Q: The target is the probable transcription termination protein NusA from a Thermoproteota archaeon.

Target sequence: MKKGINFSNIELEFLSIFELTTSVKAKDCIIDDNFNRVIFLVEPKYVGLAIGKKGENIQLLKKIIKKDAEIIPYYEEPVELIKSCFSPFEIRDAKIITSPKGNKVALVYVDPEIKAKVIGYRGKNVVRARMVLNRYFDISNVIVV

Starting antibody Fv, numbered sequentially along each chain: VH: QVQLKQSDAELVKPGASVKISCKASGYTPRFDSDHWVKQKPEQGLDWIGYIIRSTGYPKYNEKFKDKVTLTADKSSSTASMHLNSLTSEDSAVYFCKRQHRDLQYWGQGTTLTVSS VL: DILMTQSHKFMSTSVGDRVSITCKASQDVFDNLAWYQQKPGRSPKVLIYSASSRYTGVPDRFTGSGSGTDFTLTISNVQSEDLTDYFCQQSVNQQQTFGVGTKLELK

The two are predicted to dock like this:
């Protein structure tokens, strides 16, 4: 369980720009330099406002930060957050298991026909999920089954 | 404590240009935005636009897009608004507001009078 | 543009009374609404942000409520220094607009 997030100066900058461009206070942001993106966690009811009409708000945000920007609806319940990390894909089921070494692993069950899309190009969707879930629930790995 | 000081009142002729500045004294985070607001006597407030200080990226109210240019100098903590092709309709008090998330700091206002 | 309507340009009250100032948005602004106080010759002072959050140092007698399109600033136990102008402001869709204001006067 995550308690008391301390933001770096660059995270505060992205949160401030997000709020200014989308009119939404993000709960959190995660910087993913490998995919040149910033991942914003947003209360579900504000996701539409954050994206804006025809994506105008998120497009402006991307232009200003010169990175891709992705929005994840935030849920406090771990299984719901796991599923949210792969929205809009339909997730059949999600579980958290503990490895013999004590590491937490998220198992994400999907229809085999969409598995590659759920994983994403170069695993980008799995990497995003791992970053979010590690930050909030100390989940060290995410496996799409 | 942050204090914003705006440049002195201006009396100018139609057709001229003017620069109104806004400078912070004391500490301000580099991630602030500067907003500009116009107020004519006995009238409401008009939002002019903002500038993101860290990037220099401006956003304008469409009403003012051809009238106003916003700039920010991070090193001097100064924001500026340039008004061109002045007319009597530009006579107003102009306020700057520096904002960091929910925190706001307002300048004292600059009175601009455009008179023939 | 989102039009912000304050239906009363003037409202009369007495010291100690409770008064409610309303603001209506022409479109859903969610909770992106602020209330400002402005005294003659002074800059605006934010009272409420995010529809209902009281700004630091603002007395408890000022309360913001509402969401979506209908918003209310309530002043309980009105003080003489409260007899001035009040504006609402929305900030959605990369544009900001203010209500025309409501002047609170002594009855």
């Amino acid at each position: 369980m995550k308690k008391g997030i301390n933001f770096s100066n660059i995270e505060l900058e992205f949160l401030s720009i997000f709020e200014l461009t989308t009119s939404v206070k993000a709960k959190d942001c995660i910087i993913d330099d490998n995919f040149n993106r910033v991942i914003f966690l947003v209360e579900p009811k504000y996701v539409g406002l954050a994206i804006g009409k025809k994506g105008e708000n998120i497009q402006l945000l991307k232009k200003i930060i010169k990175k891709d920007a992705e929005i994840i609806p935030y849920y406090e319940e771990p299984v719901e957050l796991i599923k949210s990390c792969f929205s809009p894909f339909e997730i059949r089921d999600a579980k958290i298991i503990t490895s013999p070494k004590g590491n937490k692993v998220a198992l994400v069950y999907v229809d085999p026909e969409i598995k590659a899309k759920v994983i994403g190009y170069r695993g980008k969707n799995v990497v995003r999920a791992r970053m979010v879930l590690n930050r909030y629930f100390d989940i060290s790995n995410v496996i799409v089954v | 404590q942050v204090q914003l000081k705006q440049s002195d009142a201006e009396l100018v002729k139609p057709g001229a240009s003017v620069k109104i500045s806004c400078k912070a004294s004391g500490y301000t985070p580099r991630f602030d935005s500067d907003h500009w607001v116009k107020q004519k006597p006995e009238q409401g407030l008009d939002w002019i636009g903002y500038i993101i200080r860290s990037t220099g990226y401006p956003k304008y109210n469409e009403k003012f897009k051809d009238k106003v240019t916003l700039t920010a100098d991070k090193s001097s903590s100064t924001a500026s608004m340039h008004l061109n092709s002045l007319t009597s309709e530009d006579s107003a008090v102009y306020f700057c507001k520096r904002q960091h998330r929910d925190l706001q700091y307002w300048g004292q206002g600059t009175t601009l009078t455009v008179s023939s | 543009d989102i039009l912000m309507t304050q239906s009363h340009k003037f409202m009369s009250t007495s010291v100690g009374d409770r008064v409610s100032i309303t603001c209506k948005a022409s479109q859903d602004v969610f909770d992106n609404l602020a209330w400002y106080q402005q005294k003659p010759g002074r800059s605006p002072k934010v009272l409420i942000y995010s529809a209902s959050s009281r700004y630091t140092g603002v007395p408890d007698r000022f309360t913001g409520s509402g969401s979506g399109t209908d918003f209310t600033l309530t002043i309980s136990n009105v003080q003489s220094e409260d007899l001035t102008d009040y504006f609402c402001q929305q900030s959605v869709n990369q544009q900001q607009t203010f209500g025309v204001g409501t002047k609170l006067e002594l009855k």

A: All structures and binding outcomes here are computed, and none is an experimental measurement.

Q: What happens to the starting design with VH Y50L and R101S plus VL N93H and Q94Y?

A: This mutant is predicted to bind far worse. In the starting design, VH Y50 rests against target L20, VH R101 forms a salt bridge with target E19, and VL Q94 contacts target L60. Shortening the VH side chains plausibly costs both packing and charge pairing, but the mutant has no reliable pose to inspect.

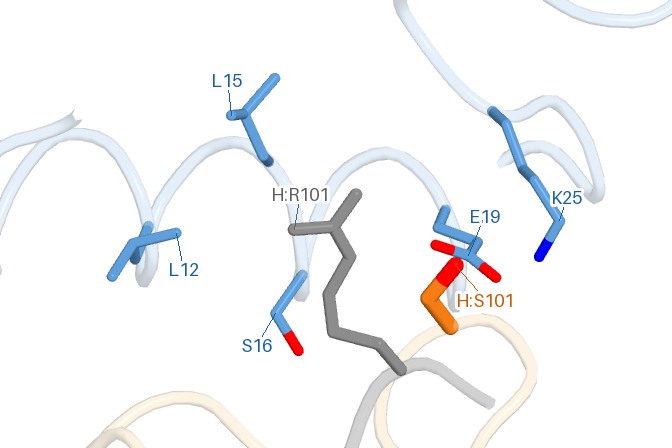
VH R101S, overlaid on the earlier pose, is shown near target S16, E19 and K25, with the old side chain gray, the new one orange and target residues blue. These views use one predicted model apiece and draw its polar contacts as dashes; the text counts only contacts that most of the models share.

Q: What about VH F31N with VL D31K, S91Q and Q94Y?

A: The calculation strongly disfavors them. Originally, VH F31 lies against target E13, VL D31 hydrogen-bonds to target Y46, and the VL S91 backbone bonds to target S23. The replacements remove a ring, reverse a charge and add bulk in CDR-L3. Again the placement is too uncertain to single out a cause.

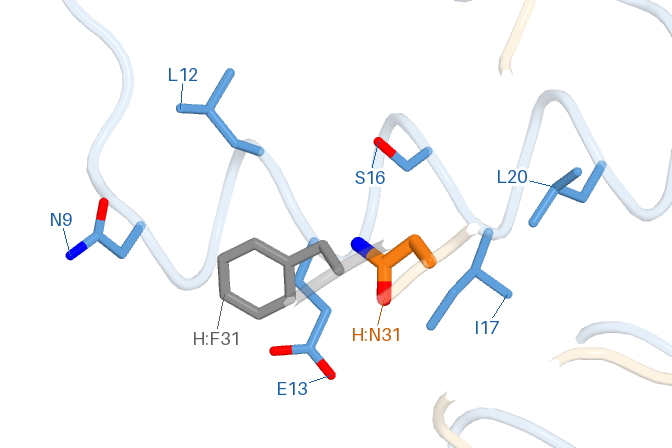
VH F31N is shown with target L12, E13, S16 and I17.

Q: How does VH R101H fare alongside VL N93R?

A: The pair is expected to reduce affinity. Histidine in CDR-H3 still contacts target S16, but the salt bridge to target E19 becomes a hydrogen bond. Being shorter and mostly neutral, it is probably a poorer partner for glutamate. VL R93, like the asparagine, only skims the target.

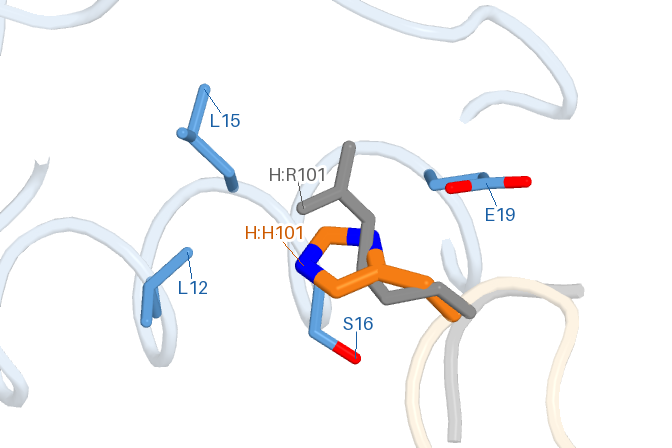
VH R101H is shown with target L15, S16 and E19.

Q: And VH Y50G, S54R and Y57F with VL S50R?

A: They are computed to be highly unfavorable. CDR-H2 largely lets go: VH G50 has no side chain to cover target L20, VH R54 loses the serine's hydrogen bond to target E13, and VH F57 merely grazes target L60, where tyrosine also reached K63 and I64. VL R50 also brings a positive charge beside target K25, which may add repulsion.

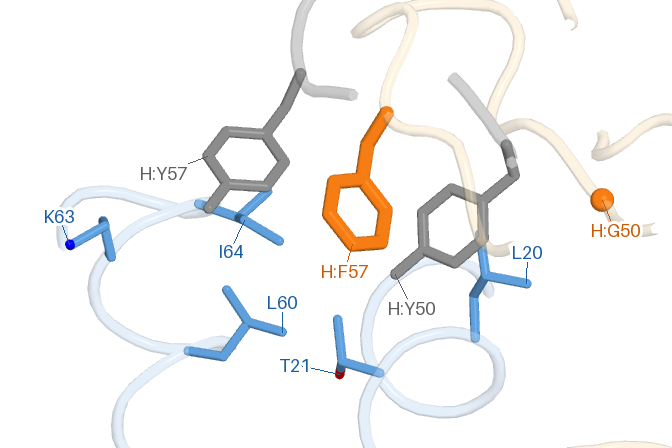
VH Y57F and Y50G are shown with target L20, L60, K63 and I64.

Q: What do the leucines in VH F31L and VL N32L do?

A: Together they are expected to hurt. VH L31 adds contacts with target L12 and S16, but VL L32 cannot make the asparagine's hydrogen bond to the target S23 backbone. Other CDR contacts also rearrange. The new packing apparently fails to repay what is lost.

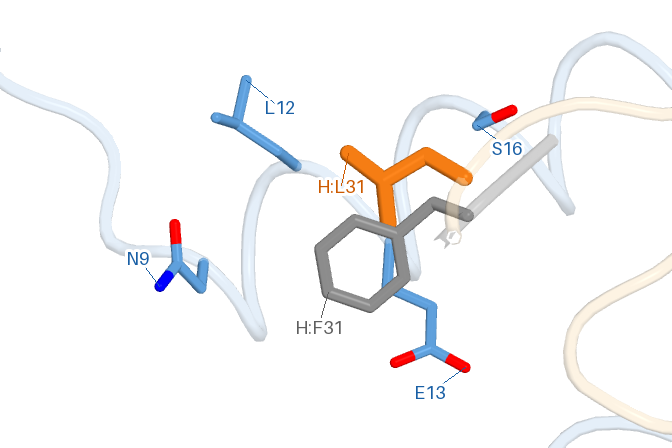
VH F31L is shown with target L12, E13 and S16.

Q: Suppose VH F31N is paired with VH Y57I?

A: Predicted binding is much worse. VH N31 still lies against target E13 and reaches I17, but VH I57 only brushes target L60 and I64. These helical residues offer a hydrophobic surface that a long, flat tyrosine may cover better than a short, branched isoleucine.

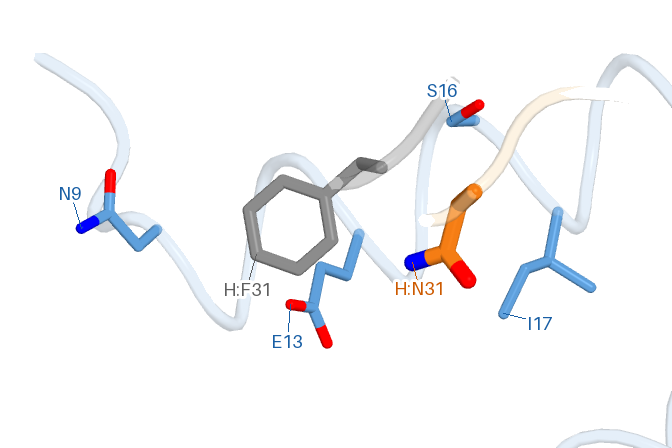
VH F31N is shown with target E13 and I17.

Q: What comes of VH H100F with VL D31E?

A: The pair is expected to enhance affinity, and this mutant becomes the working design. VH H100 had no stable target contact, whereas phenylalanine settles against target L12 and S16. VL E31 preserves the hydrogen bond to target Y46, and VL V92 gains contact with target S23. Burying the leucine under a nonpolar ring is the likeliest benefit, although neither replacement is tested alone.

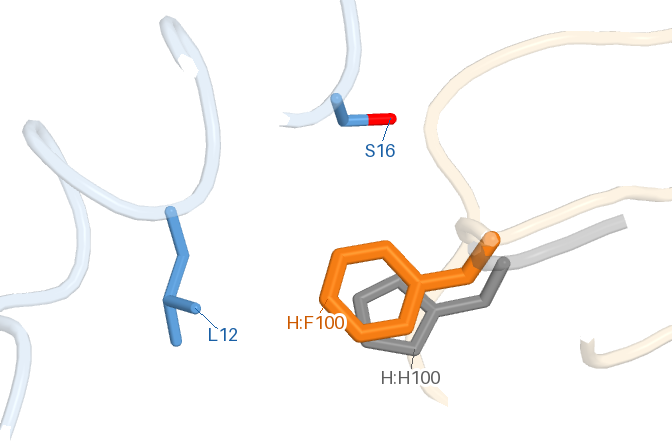
VH H100F is shown with target L12 and S16.

Q: On that working design, what about VH Y50R and I52Q?

A: A large loss of affinity is predicted. Both new side chains still meet target L20, but VH Q52 gives up the isoleucine's contact with target I64. Charged and polar groups probably suit this greasy patch poorly. In CDR-H1, the hydrogen bonds from VH R30 to the target N9 backbone and from VH D32 to target S16 also disappear.

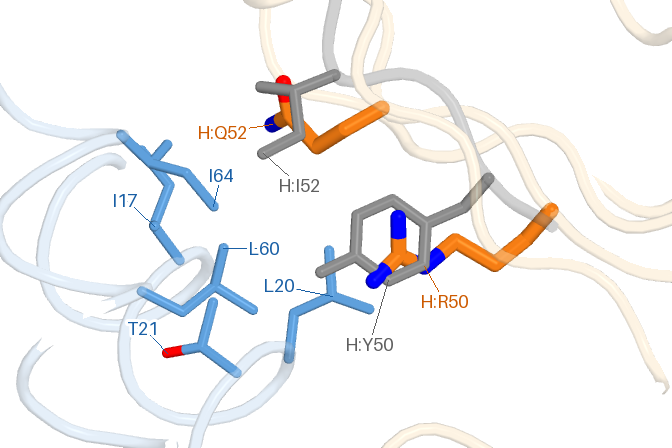
VH I52Q and Y50R are shown with target I17, L20 and I64.

Q: How does VH R101H do when its partner is VL N93Q?

A: It is strongly disfavored by the calculation. VH H101 lies against target L15 and S16, with no bond to E19 this time, and VL Q93 makes only a glancing contact with target S23. VH R30 gains a salt bridge to target E13, apparently without compensating. Both histidine mutants suggest that the charge pair with target E19 matters.

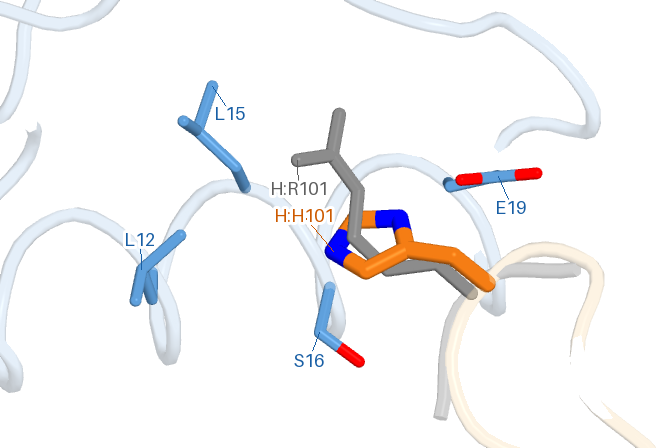
VH R101H is shown with target L15, S16 and E19.

Q: What follows from VH S54L and F100I with VL E31S and N32E?

A: This combination is predicted to bind far worse. It alters the side chains that hydrogen-bond to target E13, Y46 and the S23 backbone, and removes the ring over target L12. Any of these could matter, and with no dependable pose the new contacts are unknown.

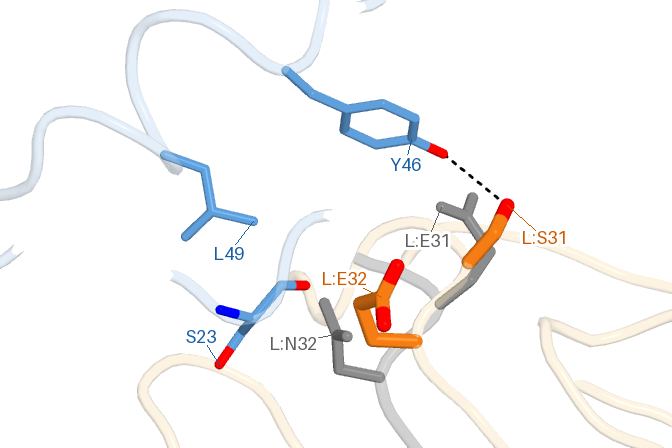
VL N32E and E31S are shown with target S23, Y46 and L49.

Q: And VL F30Y with N32D?

A: They are computed to be unfavorable. VL Y30 covers target Y46 and L49 as phenylalanine did, but VL D32 loses the hydrogen bond to the target S23 backbone. Aspartate has asparagine's shape without its hydrogen-donating amide, which may be the problem. VH R30 and D32 also lose hydrogen bonds to the target.

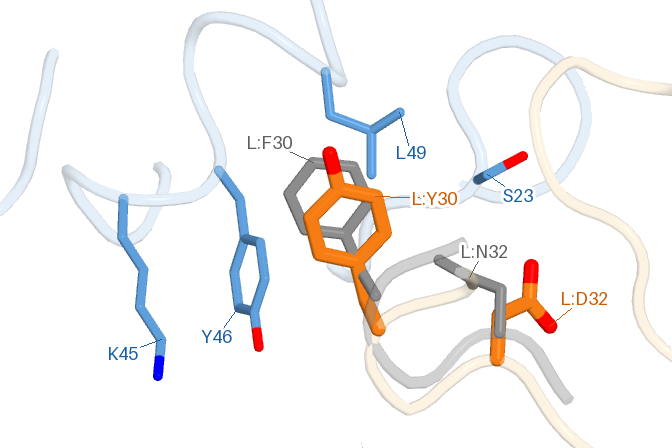
VL F30Y and N32D are shown with target S23, Y46 and L49.

Q: What if VL F30Y comes with VL Q95P, VL Q96R and VH R30K?

A: That set is expected to reduce affinity. VL Y30 keeps the ring's contacts, VL P95 stays off the target, and VL R96 gains a hydrogen bond to the target L20 backbone. The pose shifts: VH K30 bonds through its backbone to target E13, where arginine engaged N9 and L12, and VH F31 meets target E13, F14 and I17. VH D32 and S54 lose their hydrogen bonds. These mixed changes give no clear explanation.

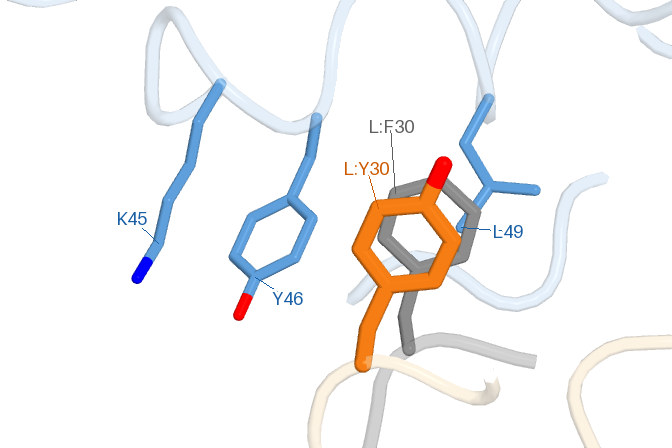
VL F30Y is shown with target K45, Y46 and L49.

Q: How about the prolines in VL F30P and S50P?

A: They are expected to hurt. VL P30 still contacts target Y46 and L49, and VL P50 remains at the fringe near target K25. However, VL E31 loses its hydrogen bond to target Y46, and VH R101 comes close to the like-charged target K25. Proline's rigid backbone may reshape CDR-L1 enough to misplace the glutamate.

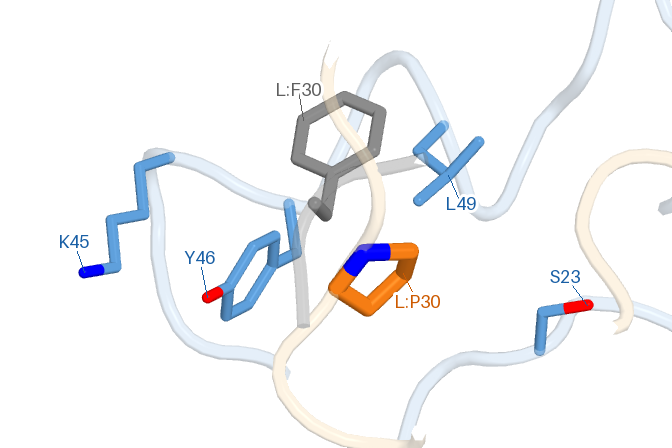
VL F30P is shown with target S23, Y46 and L49.

Q: What is the effect of VH R30K, F100E and D102E with VL N32Y?

A: Affinity is expected to fall sharply. VH E100 abandons target L12, VH E102 loses the aspartate's salt bridge to target K25, and VH K30 only grazes target N9. VL Y32 spreads over target S23, V24, Y46 and L49 but forfeits the backbone hydrogen bond. Even aspartate to glutamate may be too much where a salt bridge depends on reach.

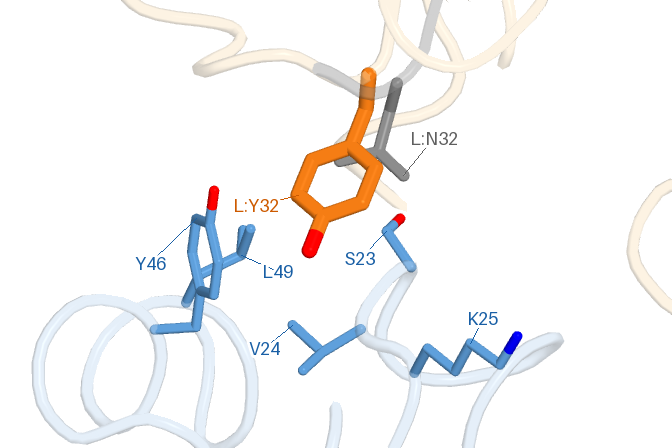
VL N32Y is shown with target S23, V24, Y46 and L49.

Q: And VH T55I with VL S91A?

A: The mutant is predicted to bind worse. VH I55 sits more firmly against target I64, and VL A91 retains the backbone hydrogen bond to target S23, so the local contacts do not explain the result. CDR-H1 does rearrange, trading bonds to target N9 and S16 for contacts with E13.

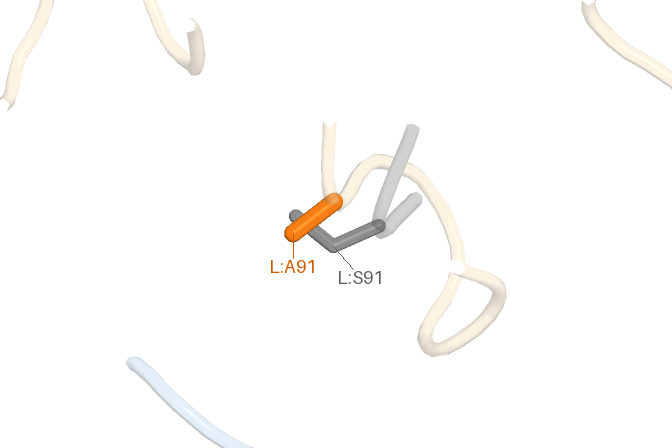
VL S91A is shown with no target residue close enough to be drawn.

Q: What about VH P29R, R30K and R53P with VL Q96Y?

A: The calculation favors this mutant, which becomes the working design. VH R29 reaches target E13, which proline did not, and arginine's charge may suit that acidic residue. VH K30 and F31 bond to target E13 through their backbones, and VH F31 nestles against target F14, I17, I64 and I65. VH P53 stays off the target, VL Y96 brushes target L20, and VH D32 and S54 lose their hydrogen bonds. A better-seated CDR-H1 is a plausible cause, but no single replacement earns the credit, and VH R30K also appears in disfavored mutants.

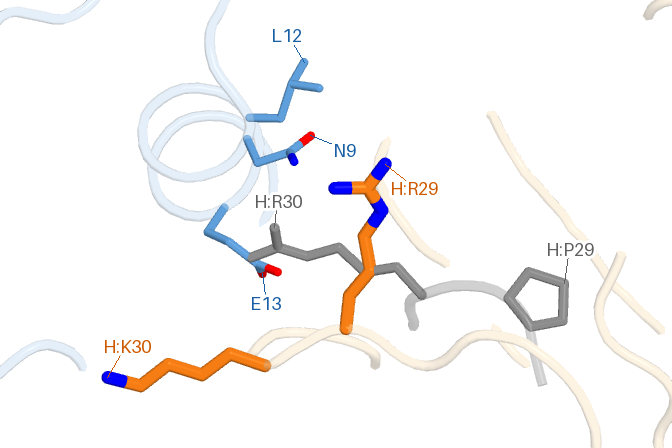
VH R30K and P29R are shown with target N9, L12 and E13, with the old binder overlaid on the new pose.

Q: From there, what do VH F31L and T55S do?

A: They are computed to be unfavorable. VH L31 keeps target E13 and I17 but no longer reaches F14, I64 or I65, and the backbone hydrogen bond is gone. VH S55 loses the threonine's slight contact with target I64, and VH R29 leaves target E13. Leucine seems too small to span this hydrophobic surface.

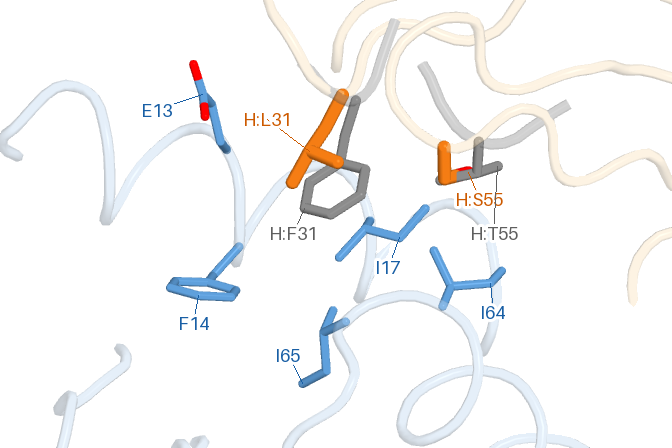
VH F31L and T55S are shown with target E13, F14, I17, I64 and I65.

Q: Which design is best overall?

A: The working design carrying VH P29R, R30K, R53P and H100F with VL D31E and Q96Y. It is predicted to bind far better than the start, with a confidently modelled interface.

Final sequence: VH: QVQLKQSDAELVKPGASVKISCKASGYTRKFDSDHWVKQKPEQGLDWIGYIIPSTGYPKYNEKFKDKVTLTADKSSSTASMHLNSLTSEDSAVYFCKRQFRDLQYWGQGTTLTVSS VL: DILMTQSHKFMSTSVGDRVSITCKASQDVFENLAWYQQKPGRSPKVLIYSASSRYTGVPDRFTGSGSGTDFTLTISNVQSEDLTDYFCQQSVNQQYTFGVGTKLELK

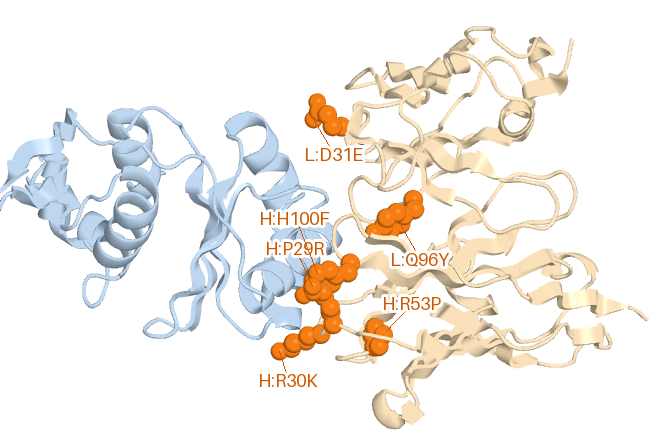
The final complex is shown with the target pale blue, the binder pale orange and side chains that differ from the start as orange spheres.

Q: What does this target want from a binder?

A: The predictions favor hydrophobic cover for its helices: phenylalanine at VH 31 over target F14, I17, I64 and I65, phenylalanine at VH 100 over target L12, and VH Y50, I52 and Y57 across target L20, L60 and I64. VL F30 similarly covers target Y46 and L49.

Around that packing, they favor well-placed polar partners: VH R101 for target E19, VH D102 for target K25, an acid at VL 31 for target Y46, and the VL N32 amide for the target S23 backbone. VH R29 and the CDR-H1 backbone engage target E13.

The calculation disfavors mutants that shrink those rings, put polar groups against target L20, break the salt bridges, replace VL N32 or combine prolines in CDR-L1 and CDR-L2. Because the replacements all come in groups, each of these preferences is an inference.